# Side-chain swaps in a minibinder for a Dokdonia STAS/SEC14 protein

The target is a STAS/SEC14 domain-containing protein from Dokdonia, possibly just one domain of it.

Target sequence: MKITKEFEFGKIHIEDNIVIGVMNEGSHIDPLSNRLLLSYCEEIFEKKPFAYLSYRKNSYSVDPTVYIDAANHYGLKAIAVVSQNSLSETNVAIEKQFFNQPFEIFKTTDEAKNWLTQVLI

Starting binder sequence: MSDEDVEKVLALLEEPREEYRDFIKKKGFDIDEFVEALIRLRYPGTENPTPEQIKEIAKLVEYALKLLEEKKQ

Predicted structure:
Amino acid sequence: MKITKEFEFGKIHIEDNIVIGVMNEGSHIDPLSNRLLLSYCEEIFEKKPFAYLSYRKNSYSVDPTVYIDAANHYGLKAIAVVSQNSLSETNVAIEKQFFNQPFEIFKTTDEAKNWLTQVLI
Amino acid sequence: MSDEDVEKVLALLEEPREEYRDFIKKKGFDIDEFVEALIRLRYPGTENPTPEQIKEIAKLVEYALKLLEEKKQ
Repeated sequence: MKITKEFEFGKIHIEDNIVIGVMNEGSHIDPLSNRLLLSYCEEIFEKKPFAYLSYRKNSYSVDPTVYIDAANHYGLKAIAVVSQNSLSETNVAIEKQFFNQPFEIFKTTDEAKNWLTQVLI
Repeated sequence: MSDEDVEKVLALLEEPREEYRDFIKKKGFDIDEFVEALIRLRYPGTENPTPEQIKEIAKLVEYALKLLEEKKQ
């Protein structure tokens, strides 16, 4: 299954059970943005488990409280972050502290996808 | 945002600051920097967080520390 969805704050690409997100330059992902993203995932996956791959291509920030809500979502099982920027890695390390499910940082999308596939088994 | 704001958050934490510093350092953070970044990410563009915002940040720091403690196993 391959789907692309655009939001005002970014876009996602869905490959099988992995949601790959690329957020817009300068955006701030807050609880409203997170709700919109999760609601779309609920429509696509219904009751099936899925994982999220955050591809940190652009400079943006995330309100860490979104991860508290995301960790309690019934279908989201893991988050992988792909980052090549040291500033992004610092923020991501803080964000990780609020997500009470598997959360890891990778340098490549291939590494992230492999890890997410293992978690979803 | 100032060093005073970070210190106000730290003063509200239930646990001794020294234990937090040691635990957080093992995870790759300085707790002062952690608090500063959390304020910036939670309340972007705010130069002078209110007392209520300071209290909320302190609660979030304790939440994160609790999760870190649970993940030791």

All structures and binding effects described here are computed estimates, and only experiments could confirm them.

## Round 1: L41N/K71Y

Q: The starting binder is the first template, the design to beat. What happens when it receives L41N in helix 3 and K71Y in helix 4?

A: Predicted binding is far weaker. In the template, L41 rests against target P64 and I94, while K71 hydrogen-bonds to the backbone of target F99. The variant cannot be placed reliably on the target. A polar asparagine plausibly suits that nonpolar patch poorly, but either swap could be responsible.

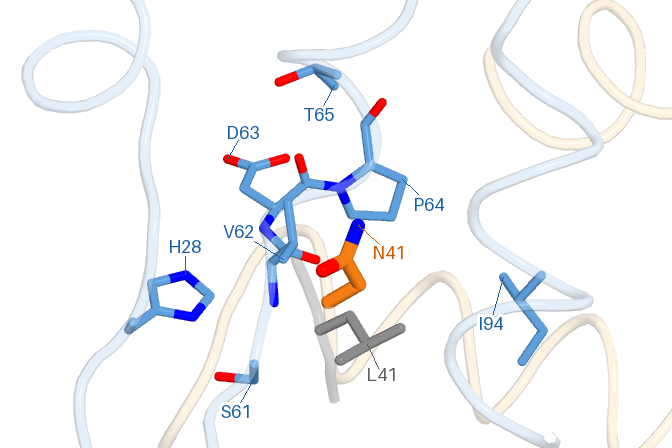
L41N overlaid on the template's pose near target P64 and I94, with the old side chain gray, the new one orange and target residues blue. Here and below, any dashes link polar atoms that lie close in one sampled model; the text follows the consensus of the predictions, so the two can differ.

## Round 2: R42Y/L67K

Q: How does the starting binder respond to R42Y in helix 3 and L67K in helix 4?

A: It ranks far better, and both swaps enter the template. R42 formed a salt bridge with target D63; Y42 hydrogen-bonds to D63 and lies against both D63 and P64. Binder position 67 moves from target F98 and N100 to T65.

The whole binder shifts, giving up contacts such as P44 with target H28, while L41 gains a backbone-to-backbone hydrogen bond with target V62. Tyrosine may suit this site by offering a ring for the proline and a hydrogen bond for the aspartate, though its share of the gain is not isolated.

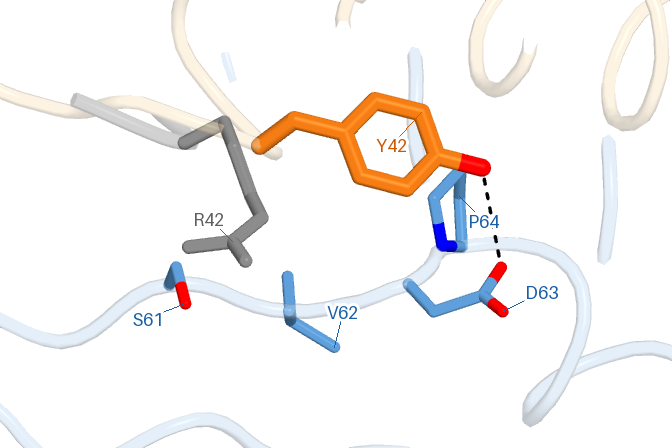
R42Y beside target D63 and P64, with the old binder overlaid on the new pose.

## Round 3: Y42K/K71Q

Q: What follows from Y42K in helix 3 together with K71Q in helix 4?

A: The modelled interface deteriorates sharply, so the template stays. K42 makes a salt bridge with target D63 but lacks tyrosine's contact with P64. Binder K71, which in the template touches target I68 and hydrogen-bonds to target N72, becomes a glutamine with no lasting partner. The pose shifts and L41 loses its backbone bond to target V62. Charge pairing apparently cannot cover these losses.

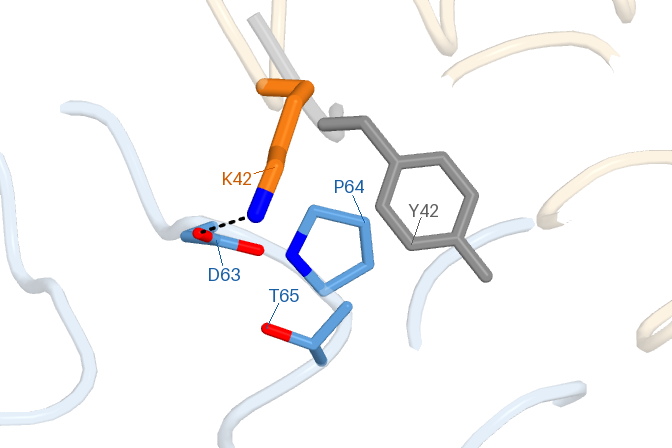
Y42K near target D63, P64 and T65, with the old binder overlaid on the new pose.

## Round 4: F29V/P44N

Q: F29V and P44N both lie in binder loops. How does the pair fare?

A: Predicted affinity is much lower, and neither swap is kept. F29 covers A93, I94 and Q97 on a target helix, and P44 sits against the target loop at Y60 and S61. The variant has no dependable bound arrangement. Valine offers less surface than phenylalanine, and asparagine lacks proline's rigidity, so either could loosen the fit.

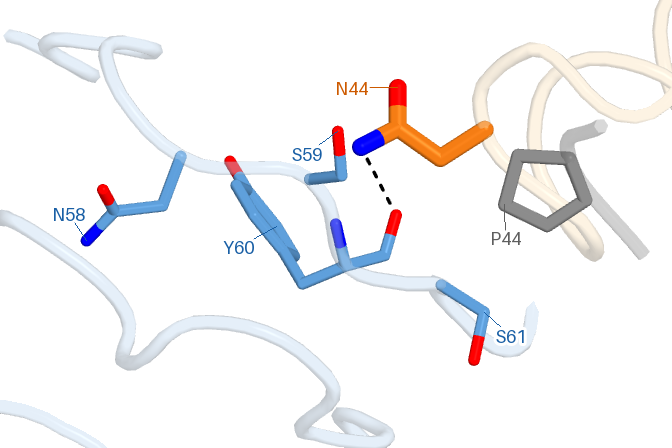
P44N alongside target S59, Y60 and S61.

## Round 5: K27L/K71A

Q: What is the effect of replacing two binder lysines, with K27L in helix 2 and K71A in helix 4?

A: The pair is predicted to be helpful and joins the template. L27 only grazes target Q97, where K27 made fuller contact. A71 still touches target I68 but gives up the hydrogen bond to target N72. Meanwhile, binder K72 gains a hydrogen bond to the backbone of target Q97. The swapped side chains gain no contacts themselves, so the cause of the improvement is unclear.

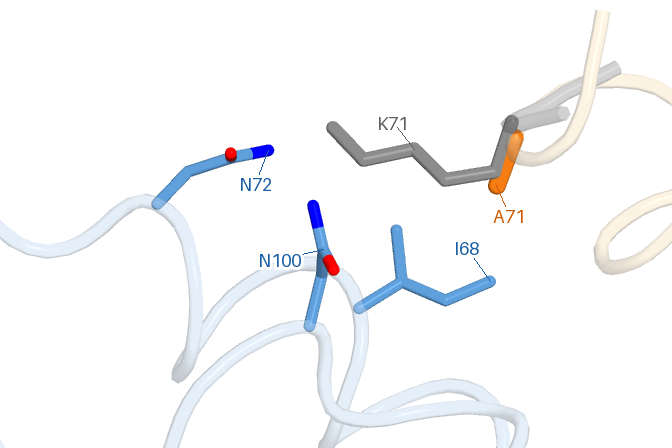
K71A with target I68, N72 and N100.

## Round 6: A37G/I57A

Q: A37G in helix 3 and I57A in helix 4 both trim the binder. What results?

A: Predicted binding is stronger, and this variant becomes the template. G37 retains only a trace of alanine's contact with target I94, and position 57 has no consistent target contact before or after. Nearby, binder L41 now reaches target I94, and R40 gains a hydrogen bond to target T90. Removing a methyl group may let helix 3 settle closer, although an indirect effect of I57A is also possible.

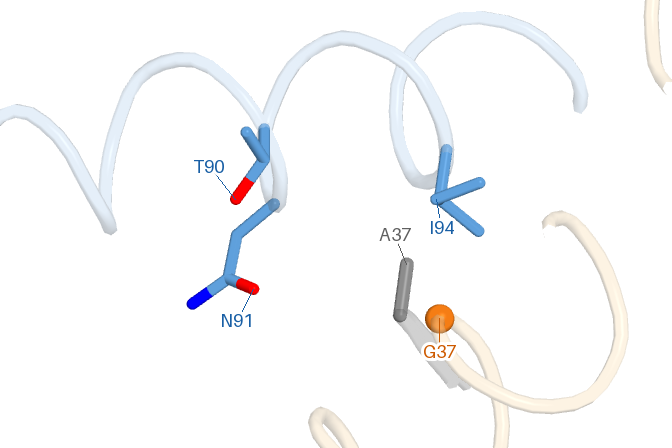
A37G facing target T90, N91 and I94.

## Round 7: L38M/P44H

Q: How does the template take L38M in helix 3 with P44H in the following loop?

A: The variant ranks far worse and is dropped. L38 nestles against target I94 and F98, which M38 hardly reaches. H44 keeps the contacts with target Y60 and S61, adds S59 and hydrogen-bonds to the Y60 backbone. Elsewhere, F29 leaves target I94, and R40 loses its bonds to target T90 and N91. The added loop contacts seem unable to offset poorer hydrophobic packing.

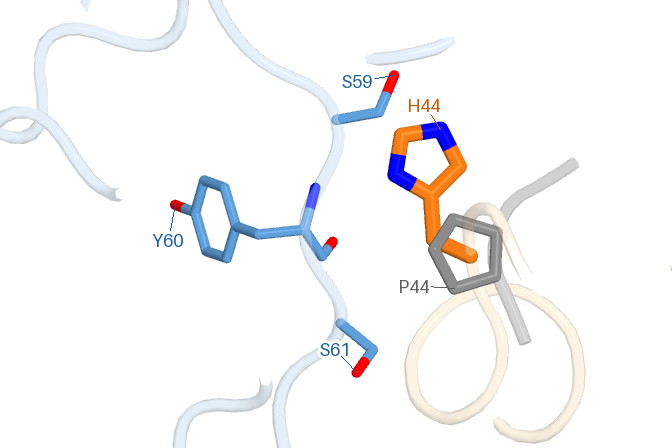
P44H next to target S59, Y60 and S61.

## Round 8: P44S/A64Y

Q: What do the loop swap P44S and the helix 4 swap A64Y do together?

A: They are predicted to be very harmful, leaving the template unchanged. A64 touches only target F98, whereas Y64 also reaches D63, P64 and T65. S44 trades proline's packing for a hydrogen bond to the backbone of target Y60. As in round 7, F29 parts from target I94 and R40 loses its hydrogen bonds. Both rounds remove P44, hinting that it helps position the binder, though tyrosine's bulk could also matter here.

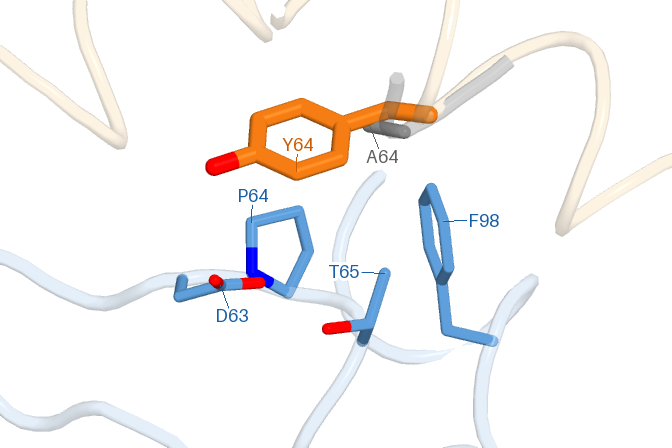
A64Y among target D63, P64, T65 and F98.

## Round 9: Y42K/L68R

Q: What happens when Y42K in helix 3 is paired with L68R in helix 4?

A: Predicted affinity is far lower, so the template stands. K42 again forms a salt bridge with target D63 without touching P64. L68 leans on target Q97 and F98, while R68 finds no stable partner. The pose shifts and the backbone bond between L41 and target V62 disappears. This echo of round 3 suggests that Y42 helps hold that arrangement.

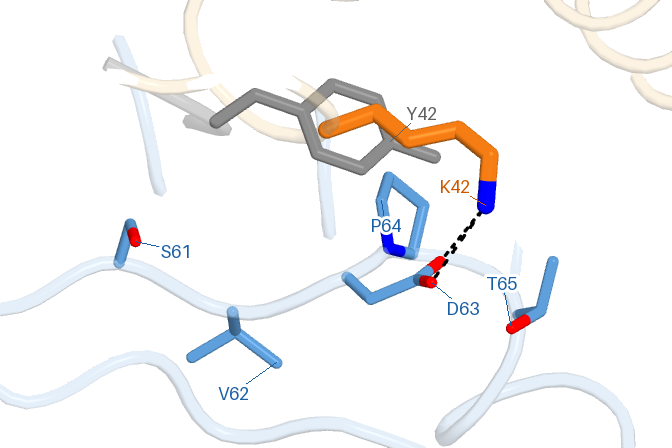
Y42K beside target V62, D63 and P64.

## Round 10: L27N/F34L

Q: Where does a binder with L27N in helix 2 and F34L in helix 3 rank?

A: It ranks far worse than the template and is set aside. L27 only brushes target Q97, while F34 lies across I94 and Q97. No trustworthy pose emerges for the variant. Loss of the broad aromatic ring is a plausible cause, but asparagine, a poor helix former, might also unsettle helix 2.

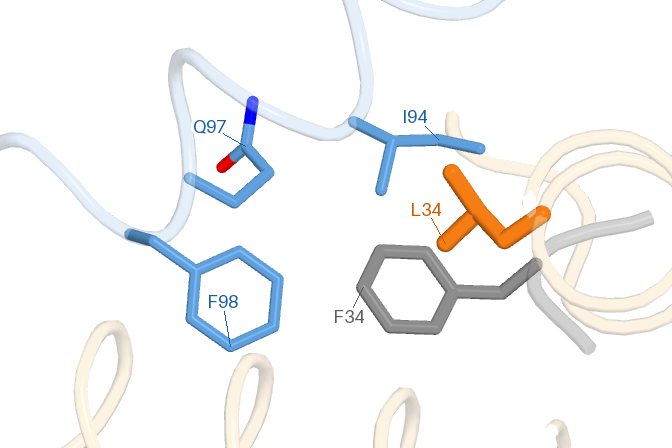
F34L near target I94, Q97 and F98.

## Round 11: R40Q/L41K

Q: R40Q and L41K alter neighbours in helix 3. What is the outcome?

A: Binding is predicted to be much weaker, and both swaps are discarded. R40 touches target L87 and hydrogen-bonds to T90 and N91. L41, besides its backbone bond, is surrounded by target V62, P64, N91, I94 and E95. The variant's placement is too uncertain to assign contacts. Burying a charge in leucine's place is probably costly, consistent with the result for polar asparagine in round 1.

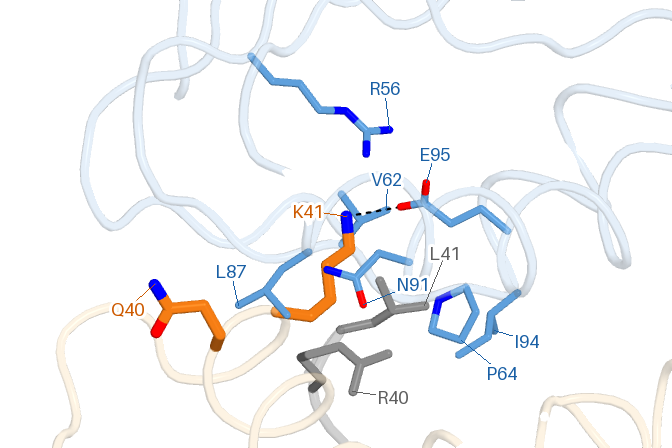
R40Q/L41K with target V62, P64, L87, N91 and I94.

## Round 12: R40N/K72N

Q: What comes of placing asparagine in helices 3 and 4 through R40N/K72N?

A: The pair is predicted to be harmless, ranking about level with the template, which is retained. N40 gives up arginine's contacts with target L87 and T90 and only skims N91. At binder position 72, the bond to the backbone of target Q97 vanishes. These hydrogen bonds therefore look dispensable, which points toward L41K as the larger problem in round 11.

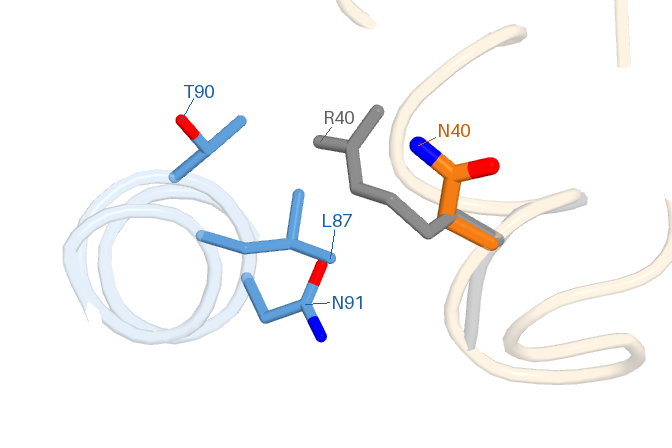
R40N opposite target L87, T90 and N91.

## Round 13: Y42H/P44I

Q: How do Y42H in helix 3 and P44I in the adjoining loop affect the design?

A: The modelled interface deteriorates greatly, and neither swap carries forward. H42 still lies against target D63 and P64 but lacks the hydrogen bond to D63. I44 does not maintain proline's contacts with target Y60 and S61. Either loss could matter. Binder R40 also loses its hydrogen bonds, though round 12 makes that a less likely explanation.

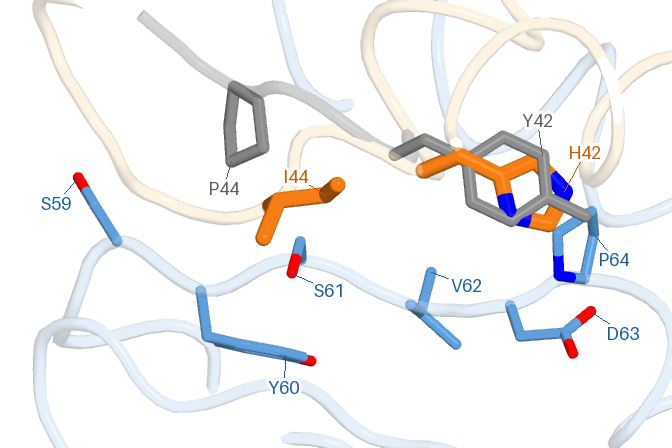
Y42H/P44I along the target stretch from S59 to P64.

## Round 14: Y42R/K67A

Q: Y42R restores the starting residue in helix 3, and K67A shortens a side chain in helix 4. How does this compare with the template?

A: It ranks far worse and is not adopted. The swaps remove the tyrosine that engages target D63 and P64 and the lysine that touches target T65. With no reliable pose, the cause stays uncertain, but the result fits a preference for tyrosine over a flexible, positively charged residue at binder position 42.

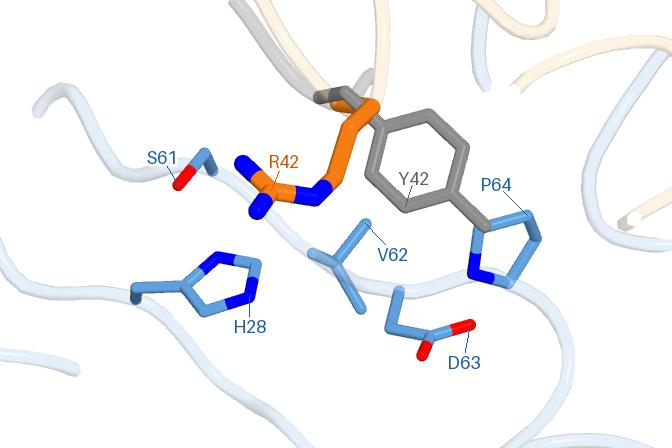
Y42R near target H28, D63 and P64.

## Round 15: G37S/R40H

Q: What does G37S/R40H, within helix 3, do to predicted affinity?

A: Predicted affinity is much lower, so the template holds. Where G37 scarcely met target I94, S37 hydrogen-bonds to T90. H40 keeps arginine's contact with target L87 and its bond to N91, but not the bond to T90. Packing rearranges: binder F23 and L27 gain contacts, but F34 leaves target I94 and Q97, and F29 leaves Q97. A side chain at position 37 may hinder close approach, which would also fit round 6.

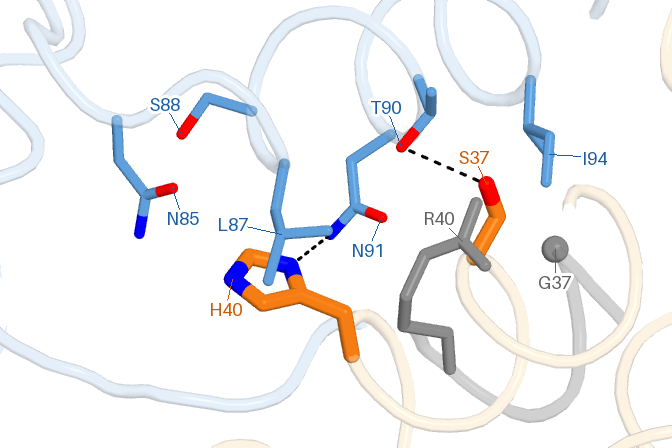
G37S/R40H facing target L87, T90, N91 and I94.

## Round 16: F29Y/A64E

Q: What happens with F29Y in a binder loop and A64E in helix 4?

A: These swaps are predicted to be strongly harmful and are left out. In the template, F29 covers target A93, I94 and Q97, and A64 meets target F98. The variant yields no convincing complex. Both swaps bring polar groups to largely nonpolar contacts, where shedding water from a hydroxyl or a carboxylate is likely to be costly.

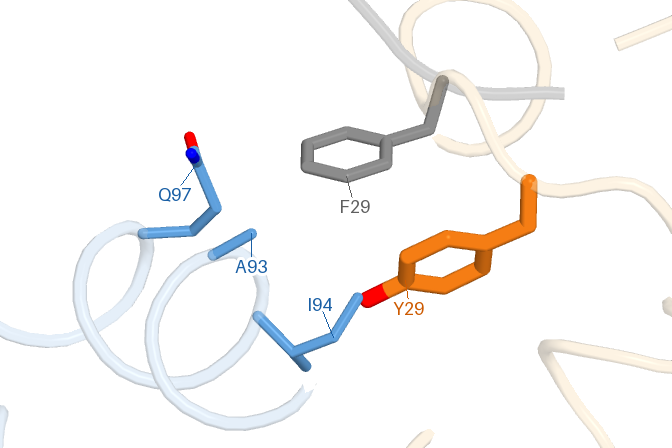
F29Y overlaid on the template's pose beside target A93, I94 and Q97.

## The resulting design

The best design is the template from round 6, carrying K27L/A37G/R42Y/I57A/L67K/K71A. It ranks far better than the starting binder, and its interface is predicted with confidence.

Final binder sequence: MSDEDVEKVLALLEEPREEYRDFIKKLGFDIDEFVEGLIRLYYPGTENPTPEQIKEAAKLVEYALKKLEEAKQ

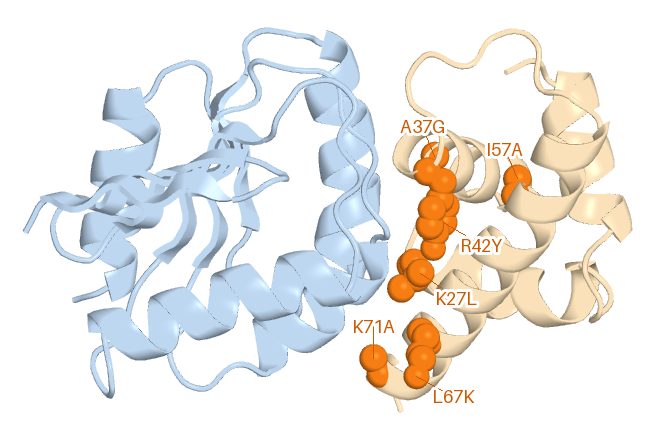
The final complex, with the target pale blue, the binder pale orange and side chains that differ from the start as orange spheres.

## What this target wants from a binder

Because every swap came with a partner, preferences at single positions are inferences.

The predictions favor hydrophobic cover over the target helix bearing I94, Q97 and F98. The binder supplies it with phenylalanines at 29 and 34, leucines at 38 and 68, and a small alanine at 64. Glycine at 37 may leave room for a close fit.

Along the target stretch from Y60 to P64, they favor leucine at binder position 41, tucked between target P64 and I94 with its backbone bonded to V62. They also favor tyrosine at 42 against target D63 and P64, and proline at 44 against target Y60 and S61. Binder K67 and A71 add contacts with target T65 and I68, while positions 40 and 72 tolerate asparagine.

The predictions argue against polar or charged residues at 41, lysine or arginine at 42, replacing P44, bulk or charge at 64, and shrinking either phenylalanine. They do not reward a new hydrogen bond or salt bridge that comes at the expense of this central packing.